User: The target is the Activator of Hsp90 ATPase 1 family protein from Methylovorus: MSTATLSCIISIVIQRPWQEVYRFASQPENLSAWATGLGRGIRRVEDDWVADGPEGPIRICFCKANDHGVLDHWVYPDDDNEIYIPMRVIANGNAAELMFTLFRQPGTSDEQFAEDEAWVLRDLANLKSLLEAHAA

The starting antibody Fv has heavy (HC) and light (LC) chains, each numbered sequentially: VH: EVQLVQSGAEVKKPGSSVKVSCKASGGNFSEALISWVRQAPGQGLEWMGVIFVLFDNANYAQKFQGRVTITADESTSTAYMELSSLRSEDTAVYYCARLAGGSAGGPLEYWGQGTLVTVSS VL: NFMLTQPHSVSESPGKTVTISCTRSSGRIYAKFVQWYQQRPGSAPTTVIYEGKKRPSGVPDRFSGSIDSSSNSASLTISGLKTEDEADYYCQSFDFQLLNKVFGGGTKLTVL

Predicted complex (target, then binder):
Amino acid sequence: MSTATLSCIISIVIQRPWQEVYRFASQPENLSAWATGLGRGIRRVEDDWVADGPEGPIRICFCKANDHGVLDHWVYPDDDNEIYIPMRVIANGNAAELMFTLFRQPGTSDEQFAEDEAWVLRDLANLKSLLEAHAA
Amino acid sequence: EVQLVQSGAEVKKPGSSVKVSCKASGGNFSEALISWVRQAPGQGLEWMGVIFVLFDNANYAQKFQGRVTITADESTSTAYMELSSLRSEDTAVYYCARLAGGSAGGPLEYWGQGTLVTVSS
Amino acid sequence: NFMLTQPHSVSESPGKTVTISCTRSSGRIYAKFVQWYQQRPGSAPTTVIYEGKKRPSGVPDRFSGSIDSSSNSASLTISGLKTEDEADYYCQSFDFQLLNKVFGGGTKLTVL
Repeated sequence: MSTATLSCIISIVIQRPWQEVYRFASQPENLSAWATGLGRGIRRVEDDWVADGPEGPIRICFCKANDHGVLDHWVYPDDDNEIYIPMRVIANGNAAELMFTLFRQPGTSDEQFAEDEAWVLRDLANLKSLLEAHAA
Repeated sequence: EVQLVQSGAEVKKPGSSVKVSCKASGGNFSEALISWVRQAPGQGLEWMGVIFVLFDNANYAQKFQGRVTITADESTSTAYMELSSLRSEDTAVYYCARLAGGSAGGPLEYWGQGTLVTVSS
Repeated sequence: NFMLTQPHSVSESPGKTVTISCTRSSGRIYAKFVQWYQQRPGSAPTTVIYEGKKRPSGVPDRFSGSIDSSSNSASLTISGLKTEDEADYYCQSFDFQLLNKVFGGGTKLTVL
């Protein structure tokens, strides 16, 4: 029987139209510009993407392009594990609301979960800074 | 080791501008985040803004928006803070500080020695 | 934007322990973005605690930091007080919506 895991929704407002935020954030090539810990960036391998993670290469699968602000992706730190990363961007007036749902991974302590949350906040702040400077 | 050396003390008249320099040595300046923090006599620390050198992008505290400009020159590894329309309450020591880890949320790890700016008629 | 509230001053005798509080007015406090700075008269600030609980190299282990989620606060604790600990102490956090660093008002520690 599968039960719901602990989660939190992390959001940030980016003072740009949501379509501009979507266009930038939906491009897998742009991930290393704002997400920390991806070494030499992200590269395409067949139908997937590979990045240099903190503990070695990781495989990343991205959802298909869409008109609904869906930025979901799946991270595979190894062959046996999948981390689902739900991300959404919606309009907030003339700005964008970017949302990231963080799920607690099995065996994660309260302290580690808070650190994972803080890591996400740092990355979203980098993205906000990048996009608000110019249409980077 | 990272070191930050600031320009010397200045005495300014109200209504004028001041430009304080912060020369960095050590580390990779192109990837640096440099904040400016001031402290009026007998008062606490007040954050003014930050520059992301890599992006040539500055972000300012709302209080200083429109009066402060923070820039960087990669060829000389120097950050600058210019404060315009000076008032007597702008009398303070101005510090530059480099953030650890390339993150705006990180600690201000290395601090310059401070630059006293006195605004008097 | 949020505020960080610290007591204006604290005092204690050498050898004793003092705790300096730092309460965030709105939005959650995260250890990873909390720093504590020590400033002695005439000097630039220096970091004594980063990421809420960690000590930089060279900072004595009698300095410790903690986070209390229920009161939305951070604390700096200095045990075995020495006269050289007499200084101003500032907490600092980060506003992710405005991309601003926010300092507390500072606490003057007197060692008597």

Advisor: All structures and outcomes here are model predictions, not experimental measurements.

User: What is the expected effect of HC Ala104→Val on binding?

Advisor: It is expected to enhance binding greatly. In CDR-H3, alanine makes no lasting contact, whereas valine rests against target Ala125 and Ser129 and hydrogen-bonds to Asn126 through its backbone. Its branched side chain probably fills space beside this helix. HC Ala58 also gains a backbone hydrogen bond with target His134. This variant becomes the parent sequence.

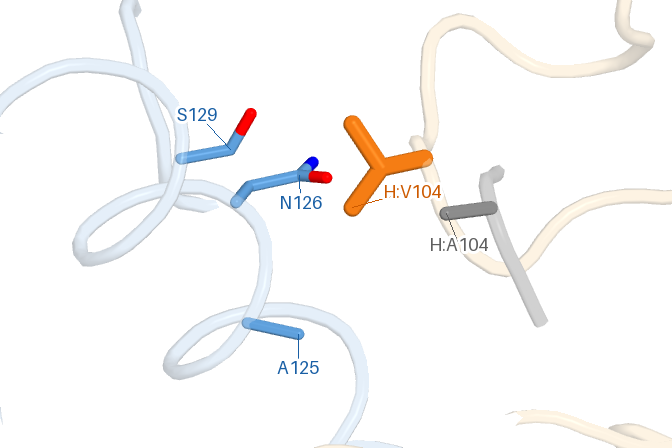
HC Ala104→Val, with the old side chain gray, the new one orange, and target Ala125, Asn126 and Ser129 blue. In every panel, a dashed line is a polar contact in that particular model; some don't hold up in repeat predictions, and the text doesn't count them.

User: How does LC Arg28→Lys + LC Phe33→Trp change affinity?

Advisor: It probably lowers it sharply, so the parent sequence stays. In CDR-L1, Arg28 forms a salt bridge with target Glu117, and Phe33 lies against target Ala118, Leu121 and Arg122. The variant cannot be placed reliably, so its contacts are unknown and neither change can be singled out.

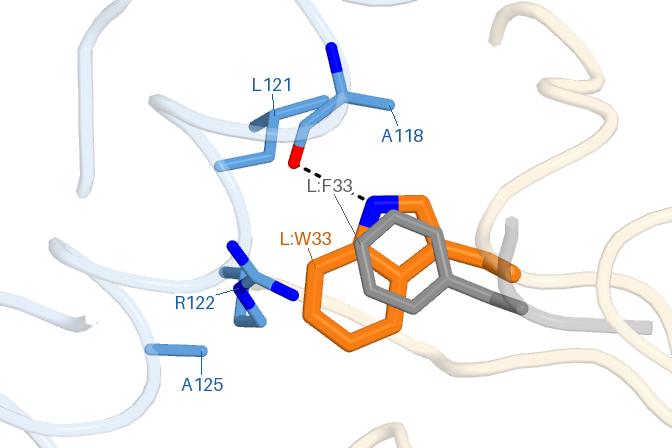
LC Phe33→Trp with target Ala118, Leu121, Arg122 and Ala125.

User: Would LC Phe96→Ile bind any differently from the parent sequence?

Advisor: No, essentially no differently in the predictions, and it is not kept. This CDR-L3 residue still touches target Leu121 while trading Ala125 for Ile12, and LC Phe94 picks up target Ala125. The hydrophobic contacts appear simply to redistribute.

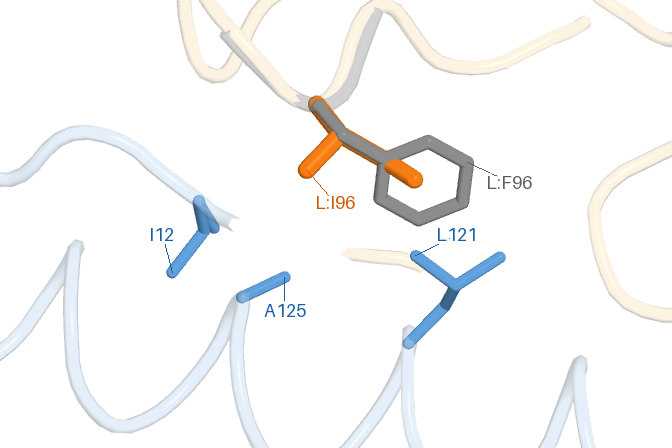
LC Phe96→Ile with target Ile12, Leu121 and Ala125.

User: Would HC Asn57→Asp + LC Phe96→Ile be preferred for engaging the target?

Advisor: No, the parent sequence is predicted to bind far better. The isoleucine is neutral alone, which points to Asp57 in CDR-H2. It touches target His134 as well as Ala133, but HC Ala58 loses its backbone hydrogen bond to that histidine. Partly burying a negative charge here may be costly.

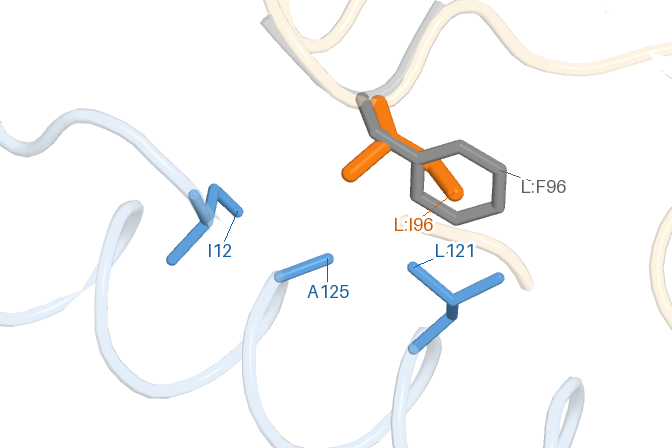
LC Phe96→Ile in the paired variant, with target Ile12, Leu121 and Ala125.

User: Does LC Leu99→Tyr help or hurt?

Advisor: It hurts predicted binding badly and is dropped. This CDR-L3 leucine nestles against target Ala125, Lys128 and Ser129. No dependable arrangement emerges with tyrosine, so it is only an inference that the ring is too bulky.

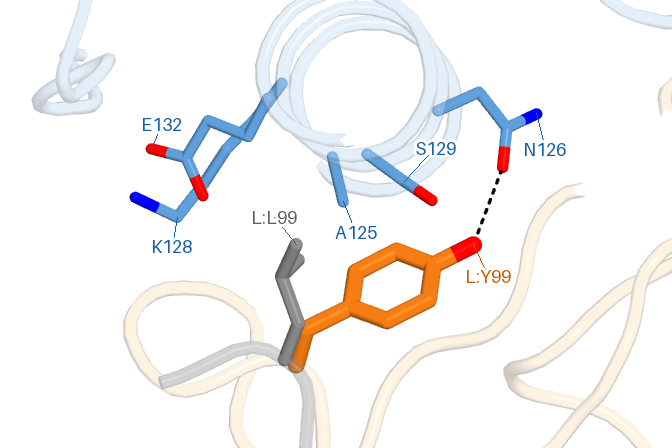
LC Leu99→Tyr with target Ala125, Lys128 and Ser129.

User: Is binding gained or reduced with HC Asn57→Ala?

Advisor: Predicted binding is gained, and the change joins the parent sequence. Asparagine sits against target Ala133, while alanine only grazes Ala133 and His134. No substantial new contact explains the gain; a small, uncharged side chain may be easier to accommodate at this helix end.

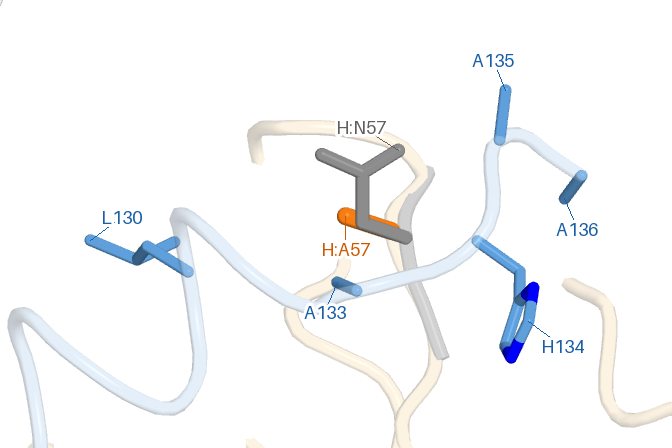
HC Asn57→Ala with target Leu130, Ala133 and His134.

User: What effect is expected from HC Glu31→Gly + LC Phe96→Tyr?

Advisor: Essentially no effect on binding is expected, so neither is kept. HC position 31, in CDR-H1, has no persistent contact either way. Tyrosine retains target Leu121 but loses Ala125, perhaps offset by LC Gln97 gaining contacts with target Ile12 and Lys128.

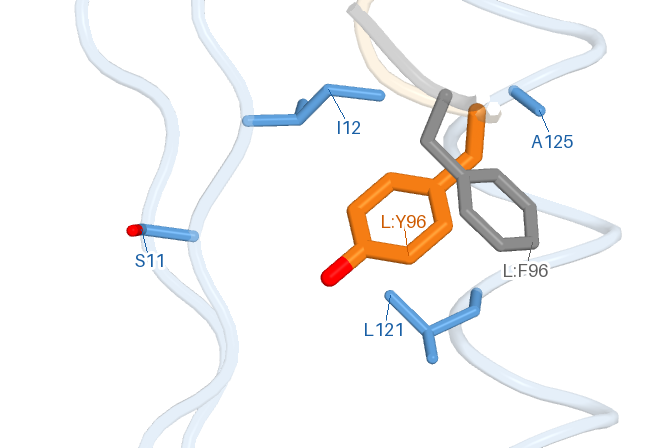
LC Phe96→Tyr with target Ser11, Ile12, Leu121 and Ala125.

User: How does HC Ser103→Arg change affinity?

Advisor: It probably lowers it, so serine stays in CDR-H3. Both residues touch target Arg122, but arginine brings a second positive charge close, suggesting repulsion. HC Gly102 also loses its backbone hydrogen bond to target Asn126.

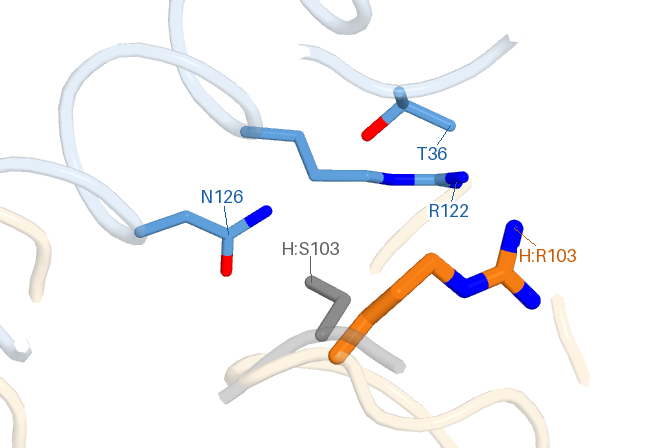
HC Ser103→Arg with target Thr36, Arg122 and Asn126.

User: Would HC Phe52→Asn + HC Gly105→Thr bind any differently?

Advisor: Yes, more strongly according to the predictions, and both enter the parent sequence. In CDR-H2, Phe52 covers target Ser129 and Leu130, while asparagine merely brushes Leu130. HC Asn59 now hydrogen-bonds to the side chain and backbone of target Ser129, possibly because removing the ring makes room. In CDR-H3, Thr105 lightly touches target Arg122 and Ala125, where glycine has no regular contact. Neither change is tested alone, so the credit belongs to the pair.

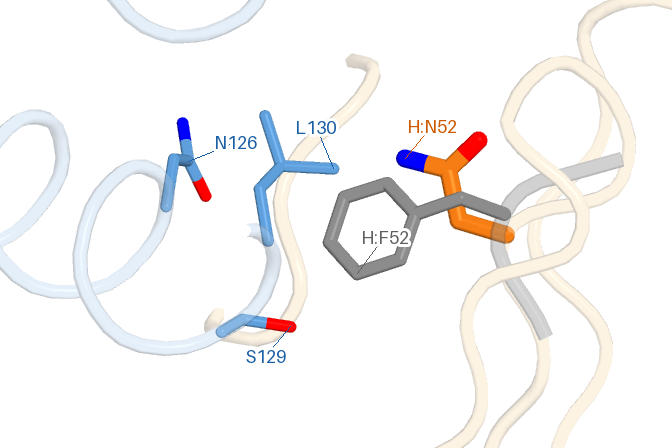
HC Phe52→Asn with target Asn126, Ser129 and Leu130.

User: Would LC Phe33→Ile + LC Leu99→Gln be preferred?

Advisor: No, the parent sequence is modelled to bind better. Isoleucine loses the ring's contacts with target Ala118, Leu121 and Arg122. Glutamine keeps target Ala125 and Lys128 but loses Ser129. Reduced nonpolar packing at either position could be responsible.

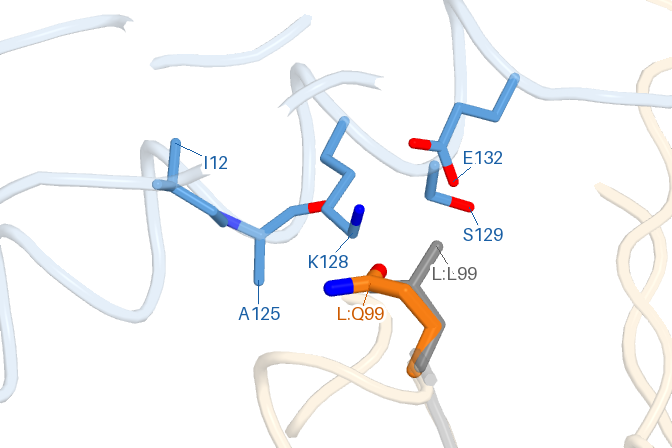
LC Leu99→Gln with target Ala125, Lys128 and Ser129.

User: Does HC Gly101→Ala + HC Thr105→Ile help or hurt?

Advisor: It hurts predicted binding, and neither is kept. HC position 101 makes no consistent contact before or after. Isoleucine presses more closely on target Arg122 than threonine does, while LC Phe33 loses that contact. Competition for the arginine or an altered CDR-H3 shape could explain the result.

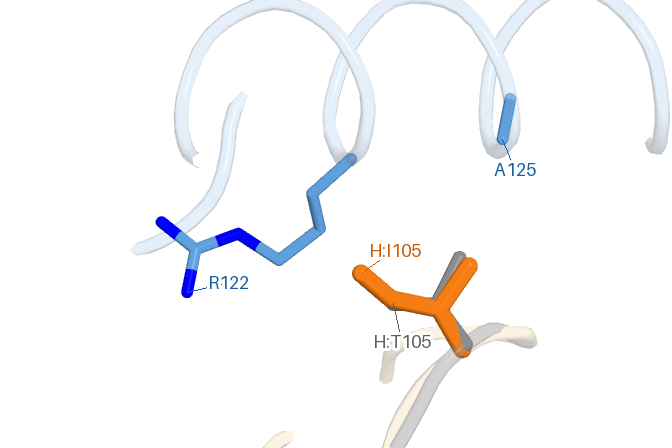
HC Thr105→Ile with target Arg122 and Ala125.

User: Is binding gained or reduced with HC Glu31→Arg?

Advisor: Neither; predicted binding is about unchanged, and glutamate stays. It only skims target Arg40, and arginine finds no stable partner. Tolerance of a charge reversal suggests this position is peripheral.

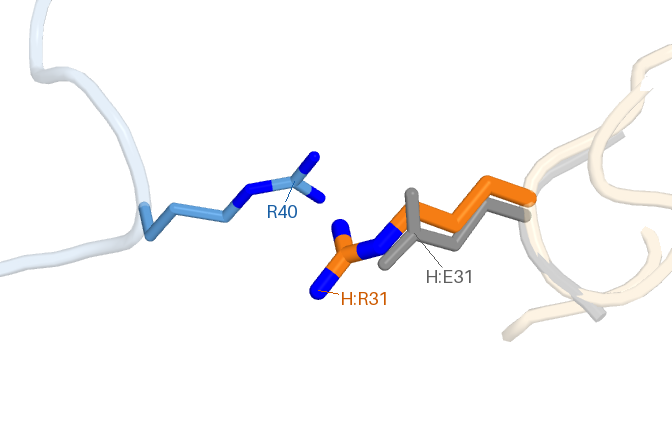
HC Glu31→Arg with target Arg40.

User: What is the expected effect of LC Phe96→Met?

Advisor: It is expected to leave binding much the same, so phenylalanine remains. Methionine touches target Leu121 and Ala125 just as the ring does, suggesting aromaticity is unnecessary here.

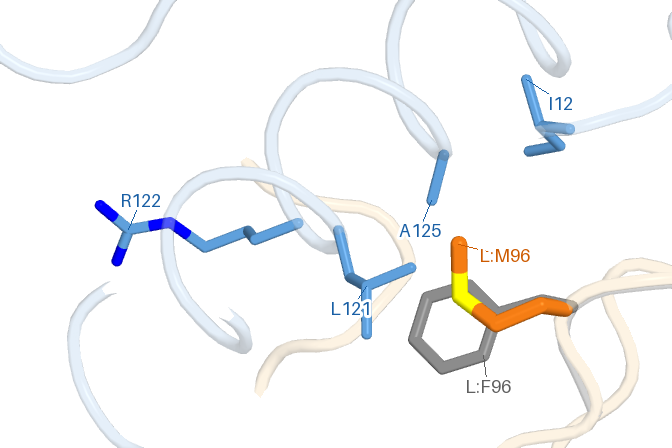
LC Phe96→Met with target Ile12, Leu121, Arg122 and Ala125.

User: How does HC Ala57→His change affinity?

Advisor: It probably lowers it, so alanine stays. Histidine makes fuller contact with target Ala133, but HC Asn59 loses its hydrogen bonds to target Ser129, and HC Phe55 shifts from target Ala33 to Ala133 and His134. The larger side chain seems to unsettle its neighbours.

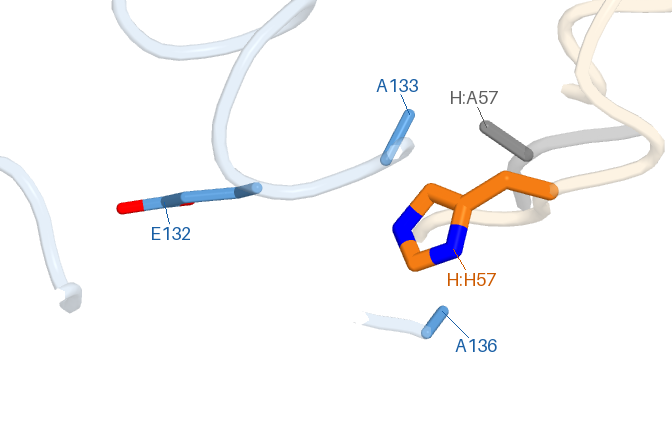
HC Ala57→His, with the old binder laid onto the new pose, beside target Glu132, Ala133 and Ala136.

User: Which design comes out best overall?

Advisor: The variant carrying HC Phe52→Asn + HC Asn57→Ala + HC Ala104→Val + HC Gly105→Thr has a confidently modelled interface and is predicted to bind far better than the start: VH: EVQLVQSGAEVKKPGSSVKVSCKASGGNFSEALISWVRQAPGQGLEWMGVINVLFDAANYAQKFQGRVTITADESTSTAYMELSSLRSEDTAVYYCARLAGGSVTGPLEYWGQGTLVTVSS VL: NFMLTQPHSVSESPGKTVTISCTRSSGRIYAKFVQWYQQRPGSAPTTVIYEGKKRPSGVPDRFSGSIDSSSNSASLTISGLKTEDEADYYCQSFDFQLLNKVFGGGTKLTVL

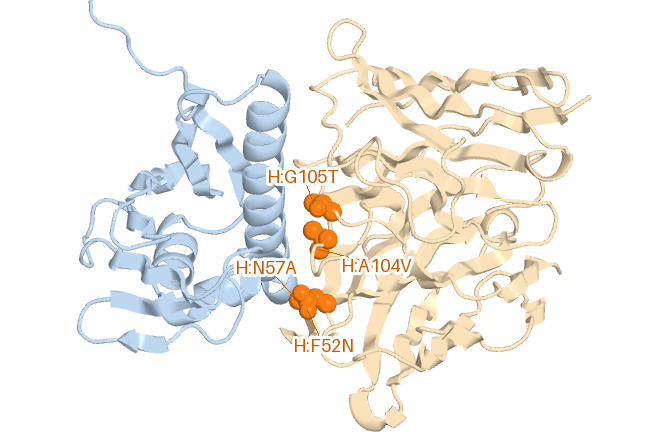
The final complex, with the target pale blue, the binder pale orange, and side chains differing from the start as orange spheres.

User: What does this target want from a binder?

Advisor: The predictions favor nonpolar packing along the target helix from Ala118 to Leu130, supplied by HC Val104 and Phe55 and by LC Tyr30, Phe33 and Leu99. Small polar residues add hydrogen bonds: HC Ser103 to target Asn126, and HC Asn59 to target Ser129. LC Arg28, Lys32 and Lys53 form salt bridges with target Glu117, Glu115 and Glu111 respectively, though none is tested alone.

They also favor a small, neutral residue at HC 57 and the HC Asn52 and Thr105 pair. LC 96 accepts several hydrophobic side chains, and HC 31 matters little. They argue against positive charge at HC 103, histidine or probably aspartate at HC 57, and tyrosine at LC 99. Replacing LC Phe33, or enlarging HC 101 and 105, also looks risky, though that evidence comes only from paired changes.